Minibinder variants against a Bacteroides graminisolvens GLPGLI family protein

Target, the GLPGLI family protein (possibly a single domain of it): MSTKKHLLISLTLVSSSLFAQNMKVVYQEEMRSFVQMNMSGSTSPKQEHVSKKEMVLLYNNGESVYEPVVNHSDEEAVPVQGSPGMKIVMMGNDVKVYKNQKAKEVISEEFIMDRKFLIVDSLKDYNWQLINEDREINGYKCKKATDKSGQTTAWYCLDVPVNDGPYMFWGLPGLIIQLEHQNKKVTATNIAQVSDSEYPIEKPKEGKKVTRKEFDETMMKKMKEMGMPSAGGANVKVNIIQR

Starting binder: MMIFKEKGMTATVEADEKNGEIYINVEIPKGTSEEDLEKLLRKILSKLRQFYPLDIMDIEVKIE

Here is the predicted structure of the unmutated complex.
């Protein structure tokens, strides 16, 4: 009697899990930068610093959003060489990227100063080069791909038949489990089915709607007004004087 | 040039476009807490991060 009741409960739960679900992928982002911290007559060599944060991809039927984990620490502390106990807190840019594969659309939320923008773009065809190389990453059997430029390496898992991934990256015959692009390494650490009511996939609506070109031009104008270097990054030198 | 003033601290942000450098010069009163200084620097760096993604900024801090 009681054994049969437990079996019926199990079947009901399976049926419920197939209804109104989104796939949630937790990614750990590692970002490399080079930092030199000098304090009060102490000089230290430039050191590699690796910051980490968590991001989430929510996916269903060709629609996805990639965003920071709620309650994720938005701070990374960089230790100051030669002065233990002092740190400079560095904050990463929080970017939200929505993709719609049917509409071939990407919408990113980005800021210039305190103003929010919605960058509307077309979903890019990466022309992935599929490479016959295997790797197991966090228990996922992955194959390698590179984009046309060779600047992006992706490891994708055929056993998770989702053609999506972090940021604007998509279009492989499996979920992107690990992505290496510029100074970032993004690795999936968990995949689960979640309710679409608790974890909705919503097209961003708030902010000034611009193209990527218009956003870049606006950013360049603002940087020029402020005298900032216009391309390729910046070397930031902080000099602190006590009076 | 940007100027930040907070709790007796004064920070100026000056750029050298030619060399791709940004100088943040901070004058702090004696007795300024590390917490207050860190909060000010975070505010300034957060503004810069809107122009430069973290992956293309190299940061050097010197206290004199």
């Amino acid at each position: 009697m009681s054994t049969k009741k437990h079996l019926l409960i199990s079947l009901t739960l399976v049926s419920s899990s197939l209804f109104a679900q989104n796939m949630k992928v937790v990614y750990q982002e590692e970002m490399r930068s080079f930092v030199q911290m000098n304090m009060s007559g102490s000089t230290s060599p430039k050191q590699e610093h690796v910051s980490k944060k968590e991001m989430v991809l929510l996916y269903n039927n060709g629609e996805s959003v990639y965003e920071p984990v709620v309650n994720h620490s938005d701070e990374e502390a960089v230790p100051v060489q030669g002065s233990p106990g002092m740190k400079i807190v560095m904050m990463g840019n929080d970017v939200k990227v929505y993709k719609n594969q049917k509409a071939k659309e990407v919408i990113s939320e980005e800021f210039i100063m305190d103003r929010k923008f919605l960058i509307v773009d077309s979903l890019k065809d990466y022309n992935w080069q599929l490479i016959n190389e295997d790797r197991e990453i966090n228990g996922y059997k992955c194959k390698k791909a590179t984009d046309k430029s060779g600047q992006t390496t992706a490891w994708y898992c055929l056993d998770v038949p989702v053609n999506d991934g972090p940021y604007m990256f998509w279009g492989l015959p499996g979920l992107i489990i690990q992505l290496e692009h510029q100074n970032k390494k993004v690795t999936a650490t968990n995949i689960a089915q979640v309710s679409d009511s608790e974890y909705p996939i919503e097209k961003p609506k708030e902010g000034k709607k611009v193209t990527r070109k218009e956003f870049d031009e606006t950013m360049m104008k603002k940087m020029k007004e402020m005298g900032m270097p216009s391309a390729g990054g910046a070397n930031v030198k902080v000099n602190i004087i006590q009076r | 040039m940007m100027i930040f003033k907070e709790k007796g601290m004064t920070a100026t942000v000056e750029a050298d476009e030619k060399n791709g450098e940004i100088y943040i010069n901070v004058e702090i009163p004696k007795g300024t807490s590390e917490e207050d200084l860190e909060k000010l620097l975070r505010k300034i760096l957060s503004k810069l991060r809107q122009f430069y993604p973290l992956d293309i900024m190299d940061i050097e801090v010197k206290i004199e």

Nothing was tested at the bench, so all structures and effects on binding below are computational predictions.

Mutant 1. L37Q and D58Q were made in the starting binder, the current lead, and predicted affinity was lower. Binder L37, in the helix, had rested against target M86 and I240, while D58, in the last strand, had made backbone hydrogen bonds to target A234 and V236. The mutant could not be placed reliably. A polar amide between two hydrophobic side chains was a plausible liability, though neither change was tested alone.

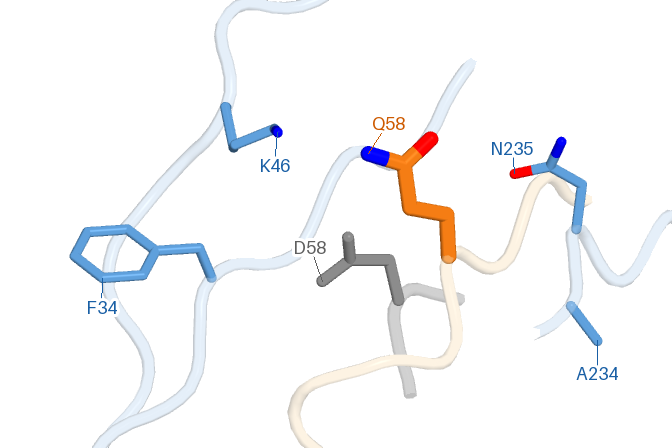
D58Q near target F34, K46, A234 and N235, with the old side chain gray, the new one orange and target residues blue. The close-ups each come from a single predicted structure, whose polar contacts are dashed; the text counts only contacts that most of the models share.

Mutant 2. With I56L and E60D, the modelled interaction got stronger. Binder loop residue 56 kept its backbone bond to target A234 but lost contact with G233, and strand residue 60 stayed paired with target V236 and V238. Elsewhere, binder L45 reached target I88, while binder E21 lost its salt bridge to target K237 and binder V61 left target M37. These shifts did not clearly explain the gain. This mutant became the current lead.

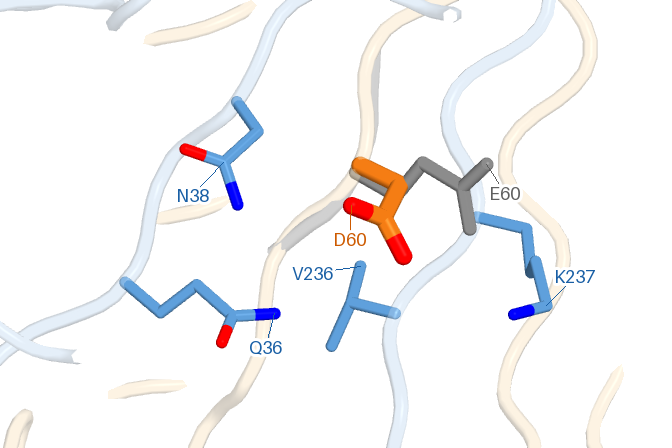
E60D beside target Q36, N38, V236 and K237.

Mutant 3. The combination A15V, E21Q, L54F and E64S was predicted to be severely damaging. In the lead, binder A15 had touched target G227 and M228, E21 had only grazed the target, L54 had lain against target V35 and M90, and E64 had bonded through its backbone to target I240. No dependable complex emerged. Larger side chains at 15 or 54 may have crowded the interface.

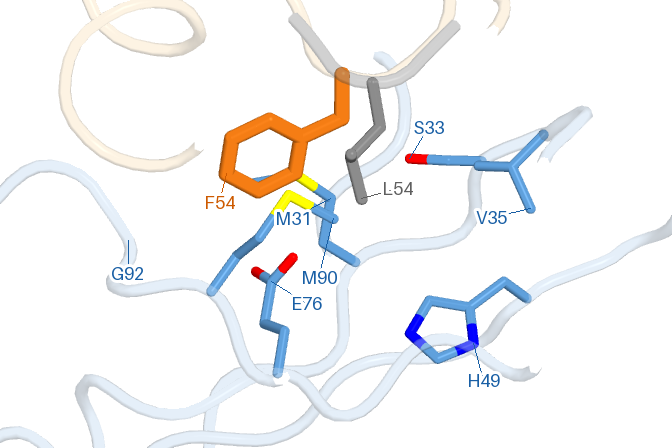
L54F among target M31, S33, V35 and M90.

Mutant 4. D55W was predicted to bind much worse. Binder D55, in the loop after the helix, had contacted target S33 and hydrogen-bonded through its backbone to target K46. With tryptophan the binding mode was uncertain, suggesting that this polar spot suited a small, charged residue better than a bulky ring.

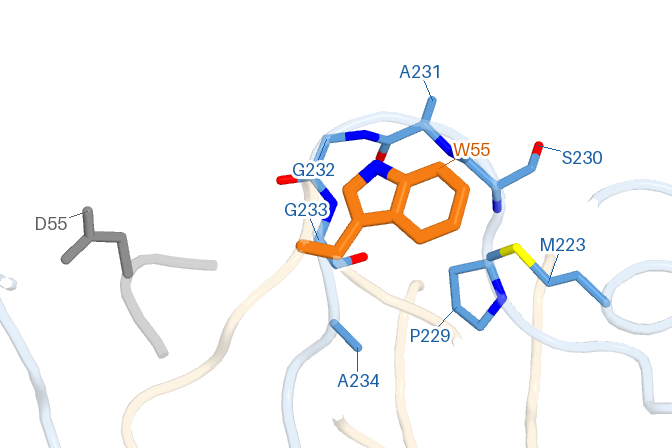
D55W with target M223, P229, G233 and A234.

Mutant 5. After L41I and D55F, predicted affinity was far lower, and the model gave no trustworthy placement. Binder L41 had pressed from the helix onto target I88, a contact that a beta-branched isoleucine might have distorted. Another aromatic in place of D55, next to target S33 and K46, fitted the result of mutant 4, although L41I could also have contributed.

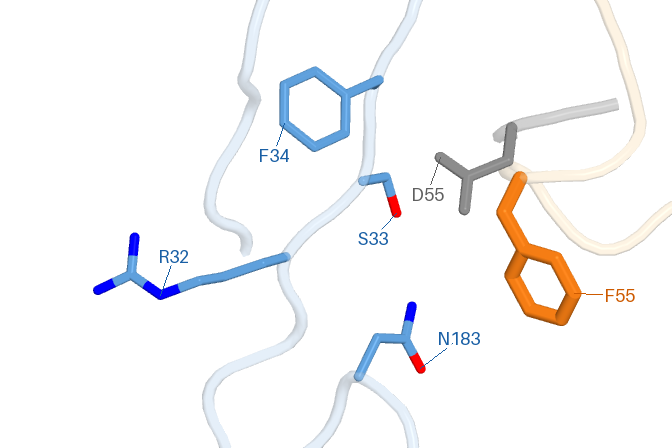
D55F near target R32, S33, F34 and N183.

Mutant 6. D60N made the modelled interaction much weaker, and the complex was no longer well defined. Binder D60 had paired with target V236 and V238 through backbone atoms, which asparagine also has, so those bonds did not explain the loss. Since the change removed a charge at nearly constant size, attraction to nearby target K237 may have mattered.

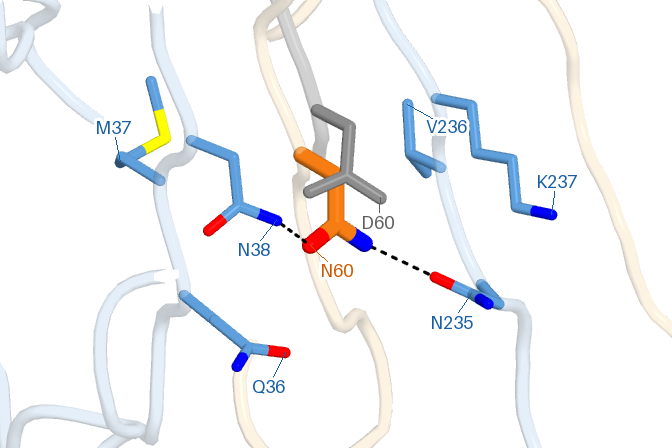
D60N alongside target Q36, N38, V236 and K237.

Mutant 7. E21Y, L41M, L48F and K62R together were predicted to bind far worse. Binder helix residues L41 and L48 had met target I88 and V236, respectively, and E21 had been peripheral. Binder K62 had touched target S40 and paired with the backbone of V238 and I240. The mutant found no convincing position. Reshaping the helix's hydrophobic face may have spoiled the fit, but no single change could be blamed.

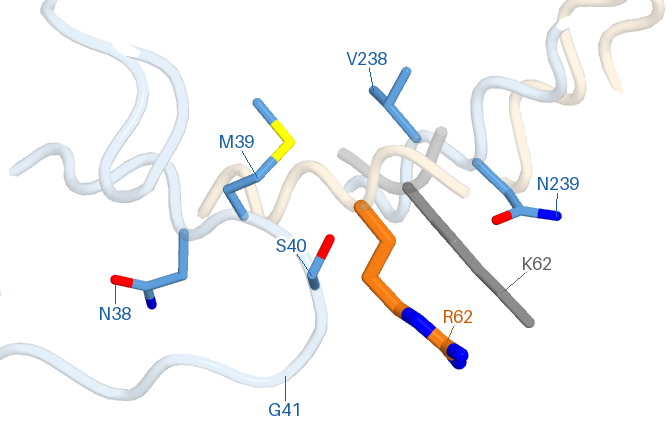
K62R next to target N38, S40, V238 and N239.

Mutant 8. I59A with I63Y was predicted to be highly damaging. Both sat in the binder's last strand, where I59 had contacted target M37 and V236 and paired with Q36 and N38, and I63 had leaned on target I240. The mutant's placement was unreliable. Alanine probably left a gap in the hydrophobic packing, and tyrosine may have been too large.

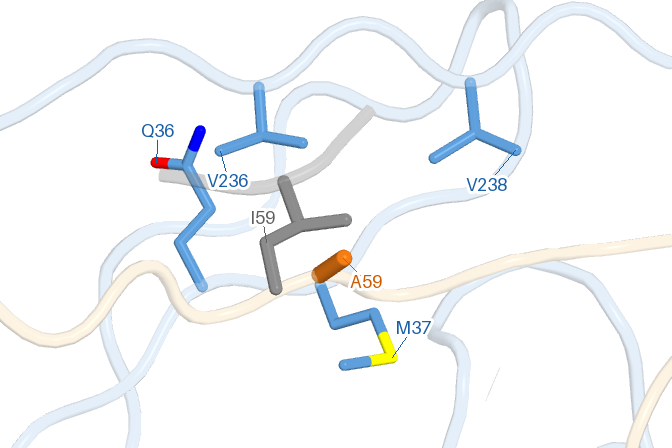
I59A facing target Q36, M37, V236 and V238.

Mutant 9. For E38D, predicted affinity was lower. Binder E38, in the helix, had only brushed target K87, and the shorter aspartate was just as loosely engaged with target M86, K87 and I88. Binder R49 gained a hydrogen bond to the backbone of target M91, but binder L45 lost target M90 and binder I59 lost target V236. The cost may have come from that lost packing.

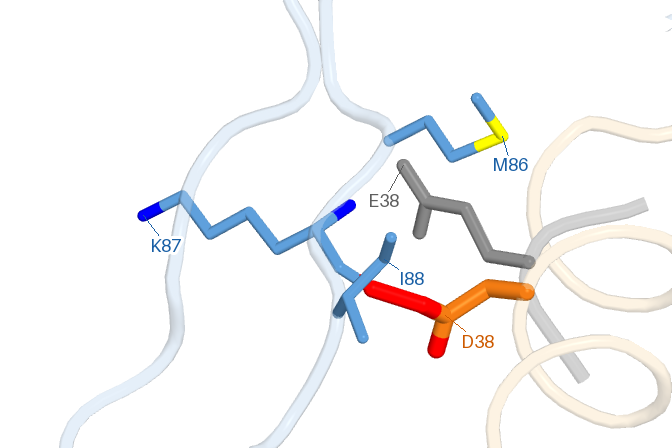
E38D by target M86, K87 and I88.

Mutant 10. E17A, E21Q, F51V and Y52H left the modelled interaction far weaker, without a credible binding mode. Binder F51, at the end of the helix, had nestled among target M113, M219, K222, M223, M226 and M228. Its neighbour Y52 had covered target M223, M228 and P229 and hydrogen-bonded to the P229 backbone. Flexible methionines pack well around aromatic rings, so smaller replacements plausibly underfilled this patch. Binder E17, backbone-bonded to target G227, and the peripheral E21 could not be ruled out.

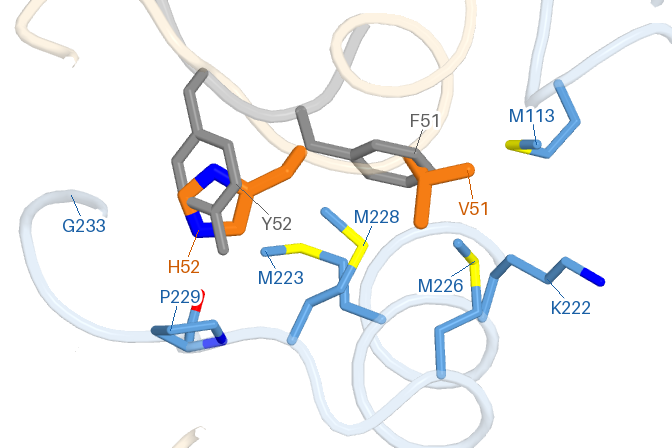
F51V and Y52H against target M113, M223, M226, M228 and P229.

Mutant 11. E64I was predicted to bind worse. The binder's terminal residue kept its backbone bond to target I240 and added a contact with I241. Binder E38 and K47 also picked up target K87 and M113, respectively, while binder I59 lost target V236. The extra packing brought no net benefit, perhaps because the chain end preferred a charged side chain.

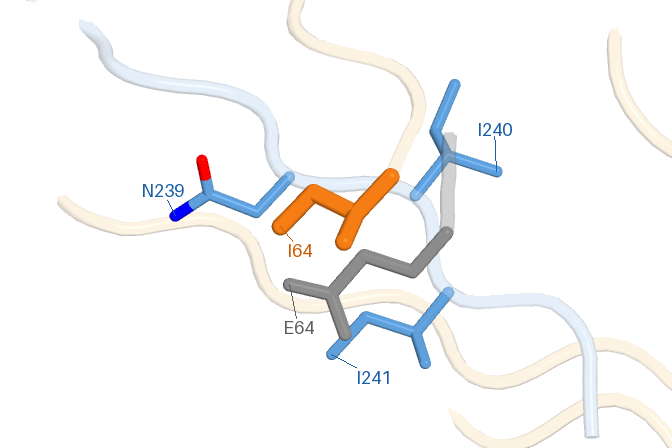
E64I beside target N239, I240 and I241.

Mutant 12. I28L and L56I lowered predicted affinity, and the binder shifted on the target. Binder strand residue 28 kept target I240 and its backbone bonds to I241 and R243, but lost Q242. Binder residue 56 gave up its bond to target A234, and the salt bridge from binder K47 to target D114 disappeared. Leucine may have suited the strand less well than beta-branched isoleucine, though the two changes were not separated.

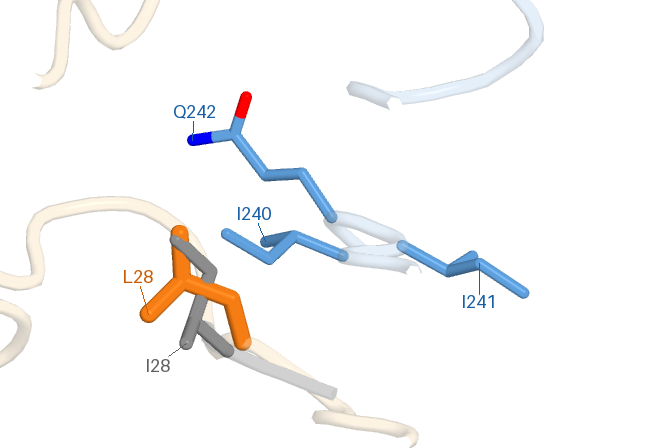
I28L with target I240, I241 and Q242.

Mutant 13. With N25T, P29N, R42I and L56T, the modelled interaction got weaker. Binder T25 gained contact with target I241, and position 29 stayed marginal. In the binder helix, R42I traded a salt bridge with target E75 for added packing against I88, while binder T56 lacked the backbone bond to target A234. The lost polar interactions may have outweighed the gains, which included a restored bridge from binder E21 to target K237.

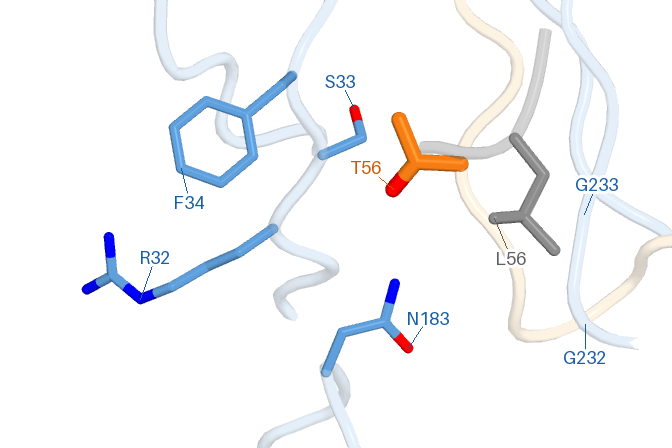
L56T near target R32, F34, N183 and G233.

Mutant 14. The pair V26I and F51L was predicted to be very damaging, and no reliable complex formed in the model. Binder V26 had paired with the backbone of target N239 and I241 and touched I240, where an extra carbon might have been crowded. Leucine at 51 remained hydrophobic but offered the target's methionine cluster no flat ring. As in mutant 10, F51 was not replaced alone, so its importance remained an inference.

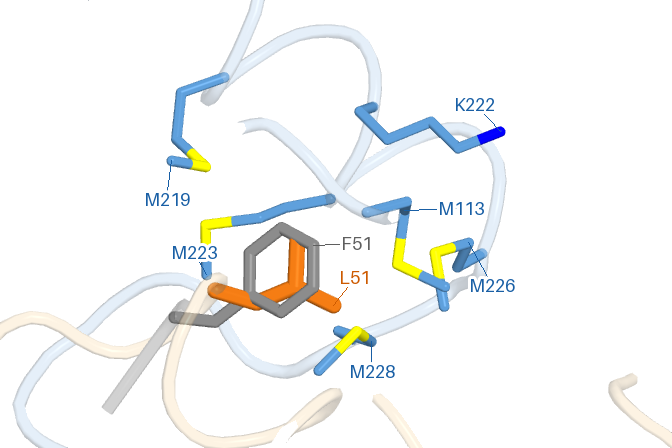
F51L amid target M113, M219, K222, M223, M226 and M228.

Mutant 15. Q50Y sharply reduced predicted affinity. Binder Q50, late in the helix, had lain against target N93 and M113 and hydrogen-bonded to the M113 backbone. The mutant's position was uncertain. A rigid, bulky tyrosine probably could not reproduce the reach and bonding of the flexible amide.

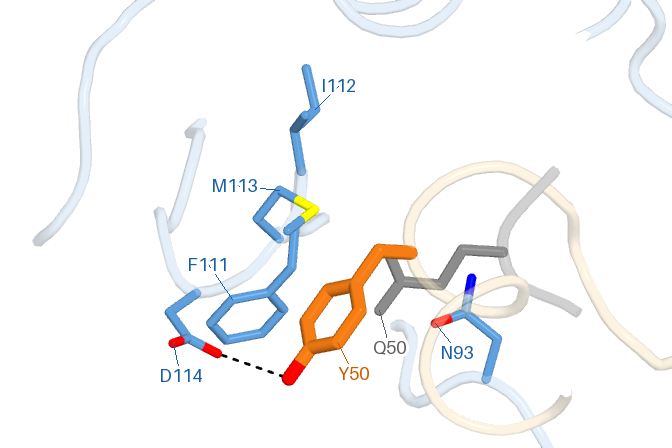
Q50Y among target N93, F111, I112, M113 and D114.

Mutant 16. V61I was predicted to be advantageous. In the binder's last strand, valine had contacted target M39 and V238, whereas isoleucine contacted M37 and V238, keeping the backbone bond to N38 but not that to S40. Binder E38 also reached target M86, and binder Q50 gained a hydrogen bond to target N93. The added carbon probably filled the space between the target's strands better while preserving beta-branching. This mutant became the current lead.

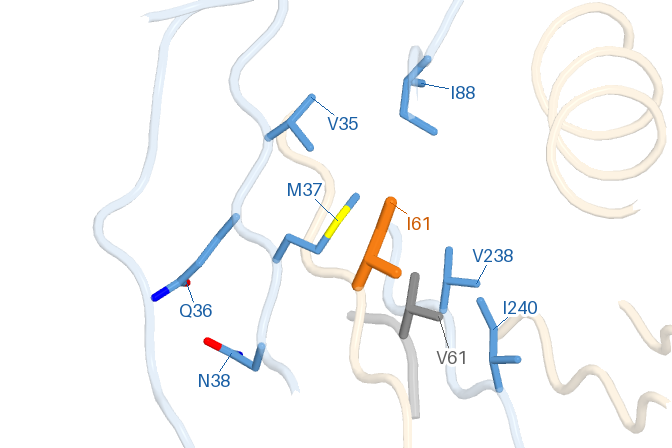
V61I facing target M37, N38, I88 and V238.

Mutant 17. With Y23T, L56I, D58N and D60E, predicted affinity was much higher, and the changes were kept. Binder L56 had only skimmed target G232 and G233, but I56 settled against target R32, F34 and N183. Binder N58 and E60 retained their backbone pairing, and E60 the hydrogen bond to target N38, although the aspartates' salt bridges to target K46 and K237 were lost. Binder T23 largely gave up tyrosine's contact with target K237. Elsewhere, binder R42 formed a salt bridge with target E75, and binder Q50 reached target F111. The seated loop may have helped, but L56I had also been in mutant 12, so any benefit seemed to depend on context.

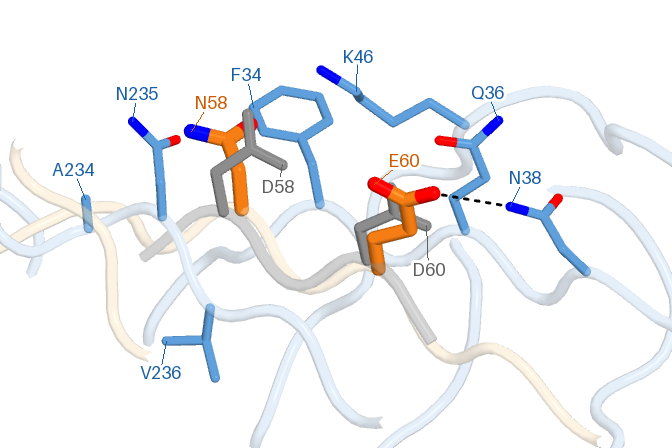
D58N and D60E near target Q36, N38, K46, A234 and V236.

Mutant 17 was the best design overall, with a confidently modelled interface and far higher predicted affinity than the start. Positions 56 and 60 had returned to their original residues, leaving Y23T, D58N and V61I as the net changes.

Final binder: MMIFKEKGMTATVEADEKNGEITINVEIPKGTSEEDLEKLLRKILSKLRQFYPLDIMNIEIKIE

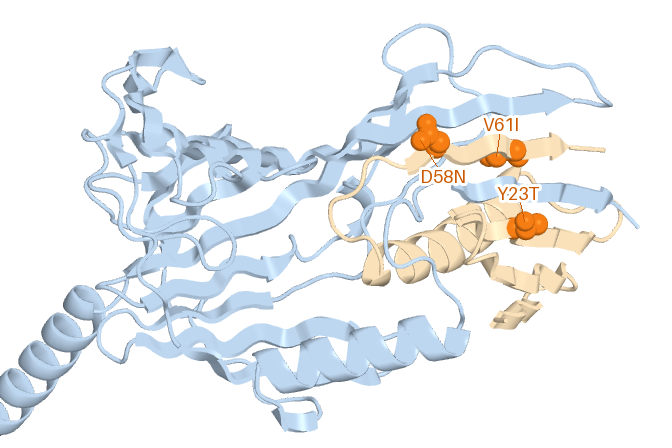
The final complex, with the target pale blue, the binder pale orange and side chains that differ from the start as orange spheres.

The predictions favored a binder that paired its strands with the target's. Binder residues 22 to 28 ran along target N235 to R243, and residues 57 to 64 lay between target F34 to S40 and A234 to I240. Beta-branched hydrophobic side chains suited binder positions 26, 28, 59, 61 and 63, against target V35, M37, M39, V238 and I240, with isoleucine preferred to valine at 61. An acid of either length appeared to suit position 60.

From the binder's helix and following loop, the models favored aromatic F51 and Y52 in the target's methionine-rich patch, leucine at 37 against target M86 and I240, and glutamine at 50 for the target M113 backbone. Binder R42 and K47 supplied positive charges opposite target E75 and D114. Single changes argued against bulky aromatics at binder positions 50 and 55, asparagine at 60, aspartate at 38 and isoleucine at 64. Shrinking F51, Y52 or I59 also looked unfavorable, though that evidence came only from combined changes.